# Fitting a nanobody to an Imm33 protein

A phenylalanine on a strand of the target lies among other aromatic residues, with acidic loops and a short helix nearby. The target is an immunity protein Imm33 domain-containing protein from Pseudomonadota, possibly just one domain of it. Every structure and binding outcome here is computed, and none is measured.

Target sequence: MLNPKIFSLPEEELPVKDVPQGYAIVSDQVAKEGMPIRFLYREEPDAAFPPDSGWRMFSGFEDDDYADNADNFHFYSLQRMANYQPAIAKLLHSPTGSVFEQDLHQPDFVAVSDWEIPQE

Starting nanobody: QVQLQESGGGSVQPGGSLTLSCAASGYISDSGFMGWFRQAPGKENEGVAAILTYNDETTYADSVKGRFTISRDNAKDTVYLRMNSLKPEDTAIYYCASIEIDGSSGKLIDYWGQGTQVTVSS

Predicted structure:
Amino acid sequence: MLNPKIFSLPEEELPVKDVPQGYAIVSDQVAKEGMPIRFLYREEPDAAFPPDSGWRMFSGFEDDDYADNADNFHFYSLQRMANYQPAIAKLLHSPTGSVFEQDLHQPDFVAVSDWEIPQE
Amino acid sequence: QVQLQESGGGSVQPGGSLTLSCAASGYISDSGFMGWFRQAPGKENEGVAAILTYNDETTYADSVKGRFTISRDNAKDTVYLRMNSLKPEDTAIYYCASIEIDGSSGKLIDYWGQGTQVTVSS
């Protein structure tokens, strides 16, 4: 179940606590339009910028023109995203290189092995 | 493209205070961070404090929590680092940086100032 009201709460009031530190890049289709996260992956974080967790989160409906526009993406803490959609909370402990997608007919996320994280 | 200019560095005794300023010119994306980084002699560059340009949420290195405060004046496109209770180990060149999402690659792109020296010694 999605909980978009958590974006207006202070971090200390968020109920889900067992979440790694850091920030994800999140599509505005998720964070502003309220769509569920259906695709997420973790690439190597920028070592010179420790707040980046390497997580990238998408609704699954972003076409190439949308994805090429940086204004469509913003940073949010992993704690906020796990409170927005609790189903991802345990996934956020996964190592770099992890890729998950949500089955359209099931609430569960599954690991993806046939998709390559962009190198650039 | 962003140009960044730091100011406010100098020499101070232990326990003293300094405030660094970073003036930005050009477009600052709201999909990233602005922050302060430092490099002491013989050490790797480390993040000190950061502020999200979208919602002004802040984060700090453990070594400066409770002593340093990052803040922003959106009207002047200026970011500040107020440093209190300074210690000799805070001696470093301090850099302002703007980090944004590169829309064409989906990776982070960074812009850096020239740095300002902070020296804490008796």
């Amino acid at each position: 179940m999605l909980n978009p009201k958590i974006f207006s709460l202070p971090e200390e009031e968020l109920p889900v606590k067992d979440v790694p530190q850091g920030y994800a890049i999140v599509s505005d289709q998720v964070a502003k339009e309220g769509m569920p996260i259906r695709f997420l992956y973790r690439e190597e974080p920028d070592a010179a910028f420790p707040p980046d967790s390497g997580w990238r989160m998408f609704s699954g409906f972003e076409d190439d023109d949308y994805a090429d526009n940086a204004d469509n993406f913003h940073f949010y803490s992993l704690q906020r995203m796990a409170n927005y959609q609790p189903a991802i909370a345990k996934l956020l402990h996964s190592p770099t290189g992890s890729v998950f997608e949500q089955d359209l007919h099931q609430p569960d996320f599954v690991a993806v092995s046939d998709w390559e994280i962009p190198q650039e | 493209q962003v140009q960044l200019q730091e100011s406010g560095g100098g020499s101070v005794q232990p326990g003293g205070s300094l405030t660094l300023s970073c003036a930005a010119s050009g477009y600052i994306s709201d999909s990233g961070f602005m922050g302060w980084f430092r490099q002491a002699p013989g050490k790797e560059n480390e993040g000190v404090a950061a502020i999200l340009t979208y919602n002004d949420e802040t984060t700090y290195a453990d070594s400066v929590k409770g002593r340093f405060t990052i803040s922003r004046d959106n009207a002047k496109d200026t970011v500040y680092l107020r440093m209190n209770s300074l210690k000799p180990e805070d001696t470093a060149i301090y850099y302002c940086a703007s980090i944004e999402i590169d829309g064409s690659s989906g990776k982070l792109i960074d812009y850096w100032g020239q740095g300002t020296q902070v020296t804490v010694s008796s």

That phenylalanine is Phe75. Numbering is sequential along each chain and follows no antibody scheme. Substitutions are always in the binder, and each variant is compared with the working design, the best so far.

## CDR2 and the aromatic strands

Could Y54K in CDR2, together with G103D in CDR3, weaken the interaction? Yes, the predicted interaction is weaker. Originally, Tyr54 rests against the target's Lys32, His74 and Tyr76, while Gly103 skims target residues Ala67 to Ala70. The variant has no reliable pose. Lysine near Lys32 and aspartate near Asp68 could each meet a like charge, but their effects cannot be separated.

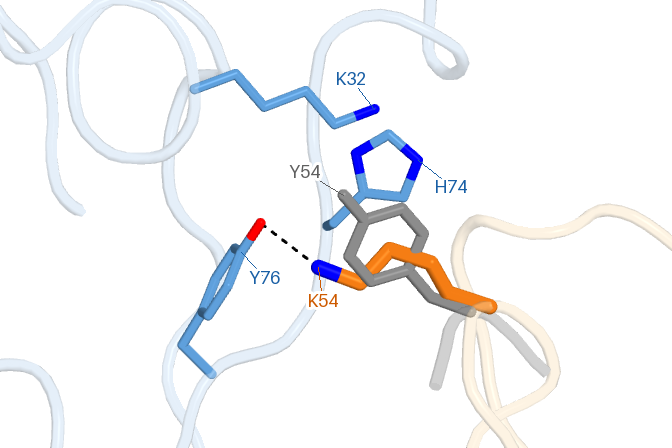
Y54K near Lys32, His74 and Tyr76, with the old side chain gray, the new one orange and target residues blue. Each close-up shows one of several predicted models, with close polar atoms joined by dashes; the text follows the consensus of the predictions, so the two can differ.

True or false: L52W in CDR2 would cost the binder some binding. True, a loss is predicted. Leu52 fits against the target's Tyr23 and Phe75, whereas the tryptophan variant cannot be placed with confidence. Its double ring may be too bulky here.

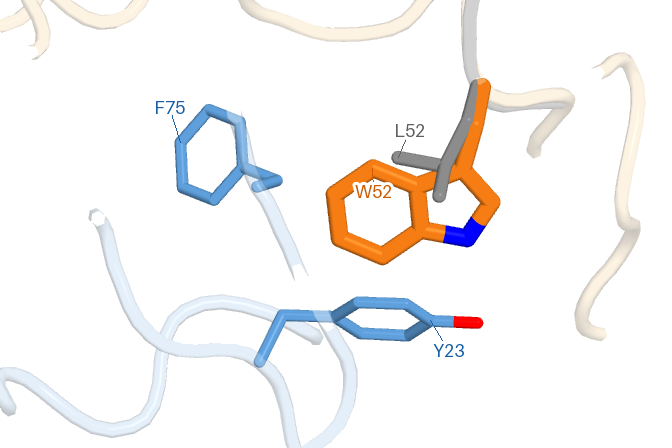
L52W beside Tyr23 and Phe75, with the variant laid onto the earlier design's pose.

## CDR3 and its surroundings

Does G106L in CDR3 damage the interface? No, it likely benefits binding. Gly106 has no lasting contact, but leucine reaches the target's Phe58 and Phe73, and binder Leu108 picks up Phe49. Covering these rings with a nonpolar side chain plausibly explains the gain. G106L joins the working design.

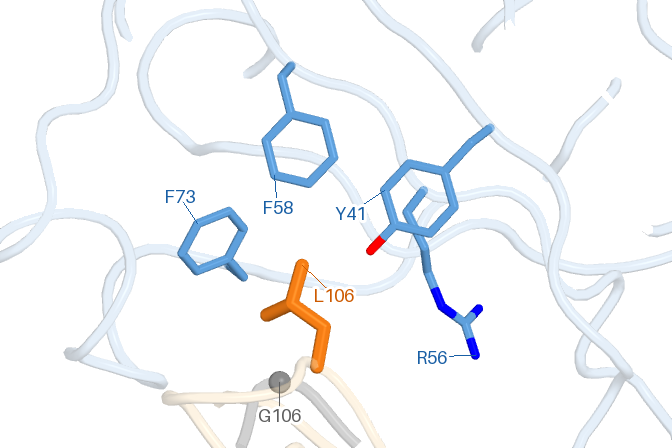
G106L with target residues Tyr41, Arg56, Phe58 and Phe73.

Could L52W combined with L106A weaken the interaction? Yes, it likely weakens it greatly. Leu52 normally meets the target's Tyr23 and Phe75, and Leu106 its Phe58 and Phe73, but no dependable pose remains. Tryptophan is already unfavorable alone, and alanine's shorter reach may add to the loss.

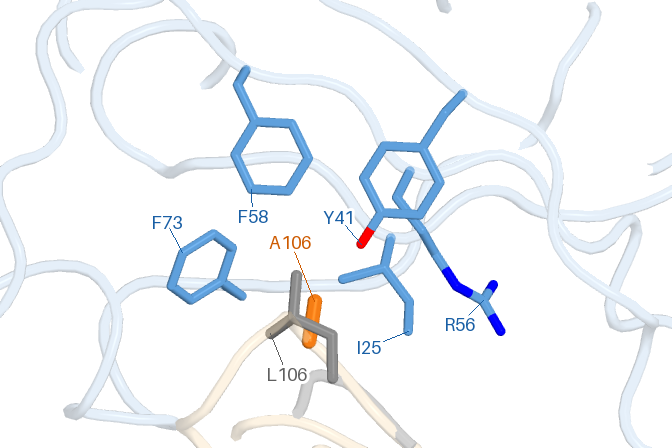
L106A with target residues Ile25, Tyr41, Arg56, Phe58 and Phe73.

True or false: S104N in CDR3 would cost some binding. False; predicted binding is retained. Serine and asparagine both just brush the target's Asp68, so this looks like an undemanding edge position. Ser104 stays.

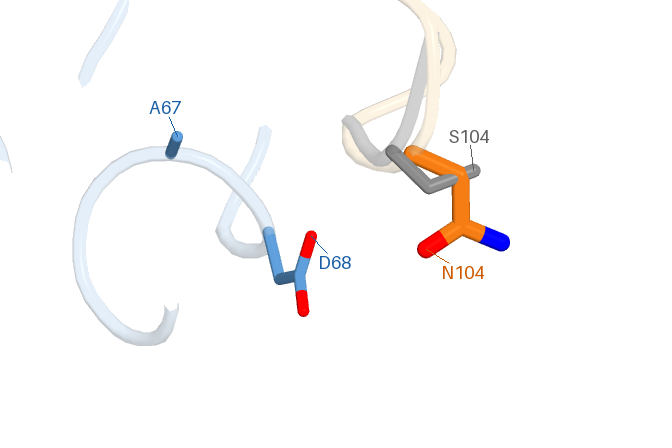
S104N near the target's Ala67 and Asp68.

Do I101L and L108I, both in CDR3, damage the interface? Yes, binding likely suffers. Position 101 keeps the target's Ile25, Phe73 and Phe75 but loses Ala70. Position 108 keeps Asp46, Phe49 and Phe75 and adds Asp52. Elsewhere, hydrogen bonds from binder Asp30 to His74 and binder Glu57 to Tyr23 disappear, as does binder Lys107's packing against Glu43. Altered branching at either position may shift the fit.

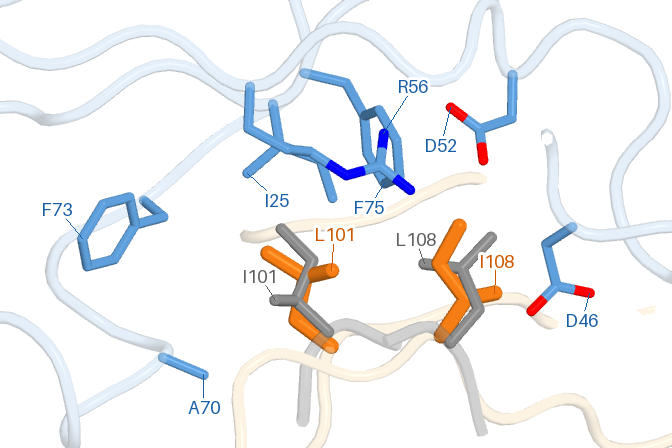
I101L and L108I among Ile25, Asp46, Asp52, Arg56, Ala70, Phe73 and Phe75.

## The strand around His74

Could L52I and Y54H in CDR2 weaken the interaction? Unlikely; they should strengthen it. Ile52 keeps the target's Tyr23 and Phe75 and adds Phe49. His54 gives up tyrosine's contact with Lys32, stays against His74 and Tyr76, and hydrogen-bonds to the Phe75 backbone. Binder Leu106 also gains Arg56. Either substitution could be responsible, and both are carried forward.

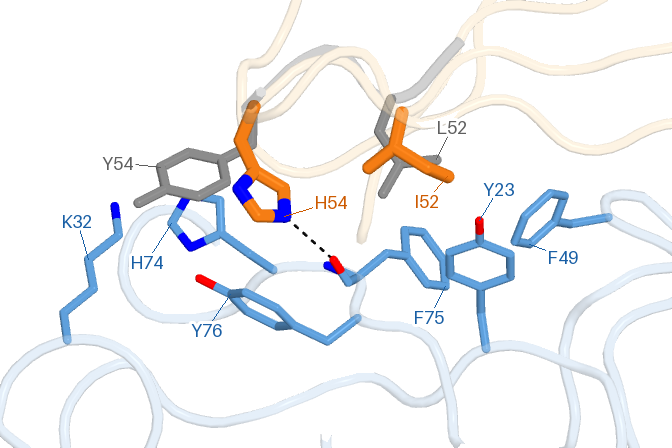
L52I and Y54H with Tyr23, Lys32, Phe49, His74, Phe75 and Tyr76.

True or false: H54L would cost some binding. False; predicted binding is about the same. Leucine loses the backbone hydrogen bond but keeps the target's His74 and Tyr76 and adds Leu2. Binder Ser31 gains a hydrogen bond to His74, and binder Asn55 meets Leu2 and Phe7. These gains may offset the lost bond. His54 stays.

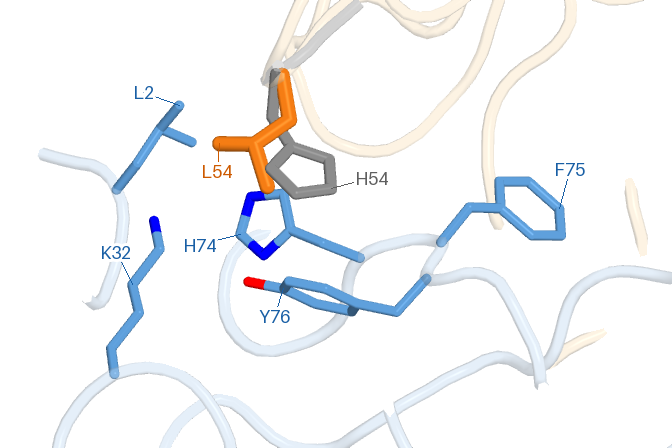
H54L near the target's Leu2, Lys32, His74, Phe75 and Tyr76.

## CDR1, CDR3 and the patch around Phe73

Does L106I damage the interface? No, binding likely holds. Leu106 now touches the target's Ile25, Arg56, Phe58 and Phe73, and isoleucine keeps all but Arg56. Nonpolar bulk appears to matter more here than exact branching. Leu106 stays.

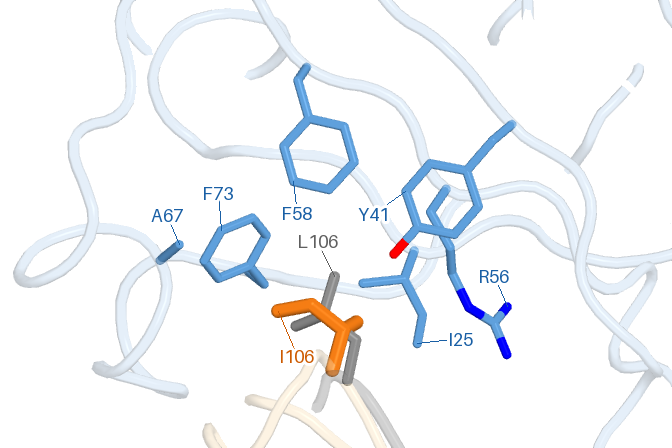
L106I with target residues Ile25, Tyr41, Arg56, Phe58, Ala67 and Phe73.

Could D30H and G32Y in CDR1 weaken the interaction? Yes, a large loss is predicted. Position 30 trades a faint contact with the target's His74 for one with Asp71, and position 32 only grazes Phe75 before and after. Binder Ser31 loses its hydrogen bond to the Ala70 backbone, Glu57 its bond to Tyr23, and Leu106 its contact with Ile25. The new rings may disturb the loop without adding useful packing.

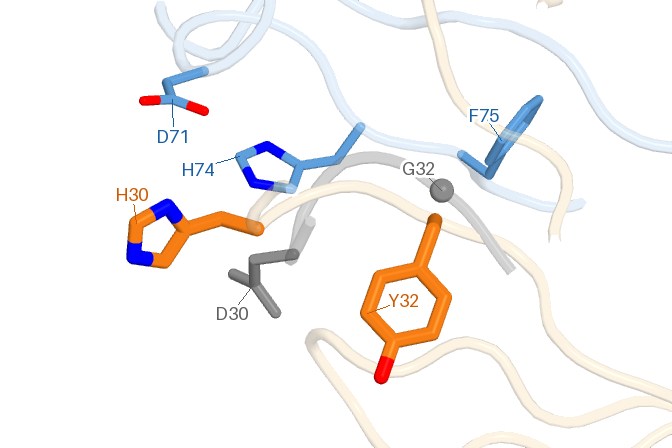
D30H and G32Y near the target's Asp71, His74 and Phe75.

True or false: S31Y in CDR1 with G103V would cost some binding. True, much of the predicted binding is lost. Ser31 hydrogen-bonds to the target's backbone at Ala70 and Phe73, while Gly103 lies lightly against Ala67, Asp68 and Ala70. The variant's placement is uncertain. Either larger side chain could prevent such a close approach.

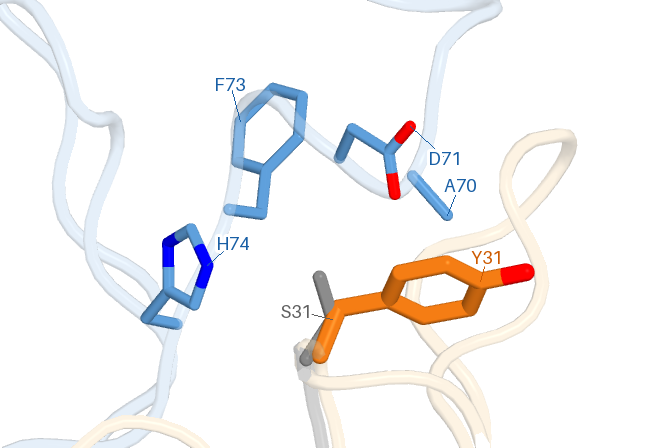
S31Y with target residues Ala70, Asp71, Phe73 and His74.

Does L106Q damage the interface? Yes, binding likely suffers. Glutamine keeps leucine's contacts with the target's Ile25, Arg56, Phe58 and Phe73. It also hydrogen-bonds to the Ala67 backbone, and through its own backbone to Arg56, although binder Ser31 loses its bond to Phe73. The new bonds may not repay the cost of taking a polar amide out of water and setting it against nonpolar groups.

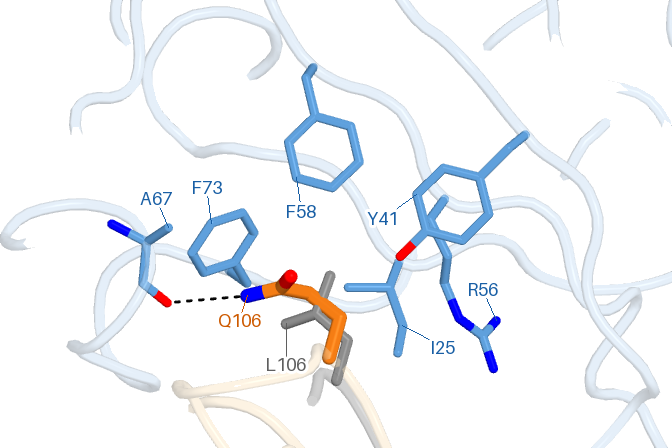
L106Q with target residues Ile25, Tyr41, Arg56, Phe58, Ala67 and Phe73.

Could N55G in CDR2, paired with G103V, weaken the interaction? Yes, it likely weakens it sharply. Asn55 has no consistent target contact, Gly103 skims the helix at Ala67, Asp68 and Ala70, and the variant yields no trustworthy pose. Valine's presence in another large loss casts suspicion on it, though it is never tested alone.

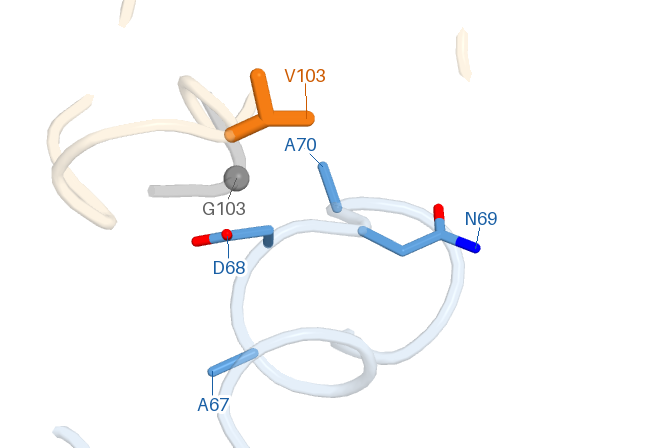
G103V beside the target's Ala67, Asp68, Asn69 and Ala70.

## The acidic loop and Pro50

True or false: G103W and L108H in CDR3 would cost some binding. True, the predicted cost is large. Position 103 leaves the target's helix for Ile25 and Phe73. Position 108 exchanges Asp46 and Phe75 for Ala48, which binder Phe33 and Ile99 now touch too. Binder Ile101 loses Phe73, and Leu106 loses Ile25 and Arg56. Tryptophan may displace these neighbors, though histidine could also drive the rearrangement.

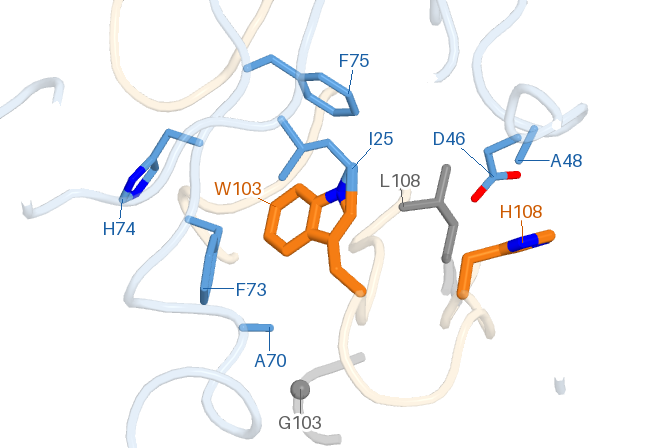
G103W and L108H near Ile25, Asp46, Ala48, Phe73 and Phe75, with the old binder laid onto the new pose.

Do F33W in CDR1 and D102G in CDR3 damage the interface? No, they likely benefit binding. Phe33 meets the target's Phe49, whereas Trp33 spans Pro50 and Phe75. Binder Ala50 gains Phe49 and Pro50, while Glu57 loses its hydrogen bond to Tyr23. Position 102 grazes Ala70 either way. The broader ring may help, as may removing a negative charge near an acidic helix. Both substitutions enter the working design.

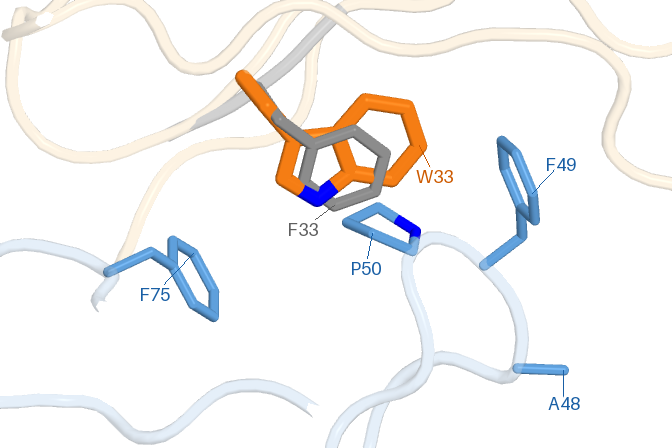
F33W with target residues Ala48, Phe49, Pro50 and Phe75.

Could D30S in CDR1 and K107S in CDR3 weaken the interaction? Yes, a large loss is expected. Position 30 still only brushes the target's His74, but position 107 trades its salt bridge with Glu43 for contact with Glu120. Binder Trp33 loses Pro50, and Ala50 loses Phe49 and Pro50. Binder Phe37 gains Pro50, and Glu57 regains its bond to Tyr23. The missing salt bridge is a plausible cause, but it is not isolated.

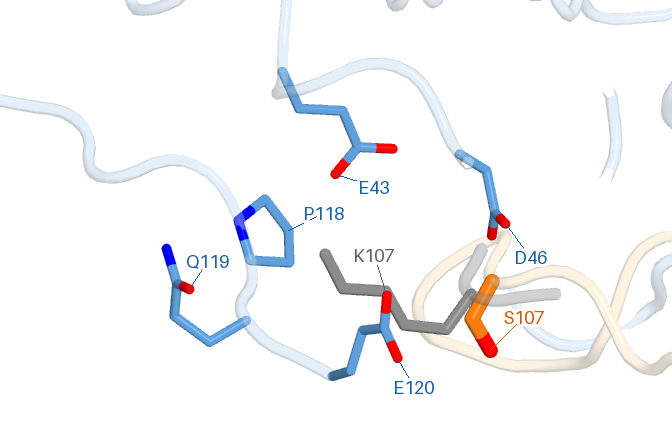
K107S near the target's Glu43, Asp46, Pro118, Gln119 and Glu120.

## The whole interface

The best design carries F33W, L52I, Y54H, D102G and G106L. Its predicted binding is far better than the starting nanobody's, and its modelled interface is moderately confident.

Final nanobody: QVQLQESGGGSVQPGGSLTLSCAASGYISDSGWMGWFRQAPGKENEGVAAIITHNDETTYADSVKGRFTISRDNAKDTVYLRMNSLKPEDTAIYYCASIEIGGSSLKLIDYWGQGTQVTVSS

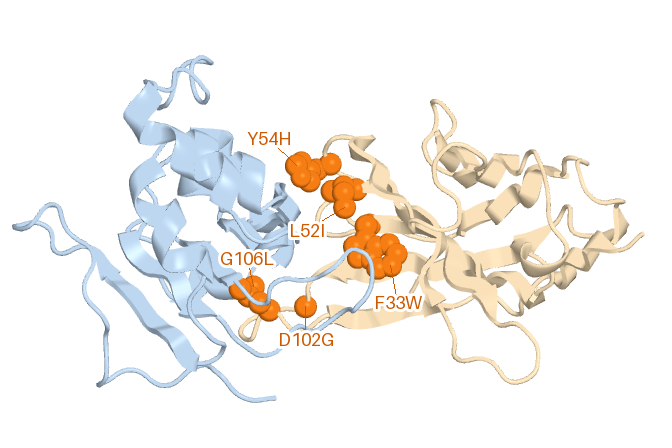
The final complex, with the target pale blue, the binder pale orange and side chains that differ from the start as orange spheres.

The predictions favor nonpolar coverage of the target's aromatic strands. The clearest case is binder position 106, where leucine or isoleucine suits Phe58 and Phe73 better than glycine or glutamine. Binder Trp33, Ile52, Ile101 and Leu108 surround the target's Phe75, and histidine or leucine at 54 covers His74 and Tyr76.

The favored design also keeps a small hydrogen-bonding Ser31 against the target's backbone and a positive Lys107 opposite Glu43. The predictions argue against tryptophan at 52 and, less firmly because these changes come in pairs, against replacing Gly103, enlarging positions 30 to 32, rebranching 101 and 108, or removing the charge at 107.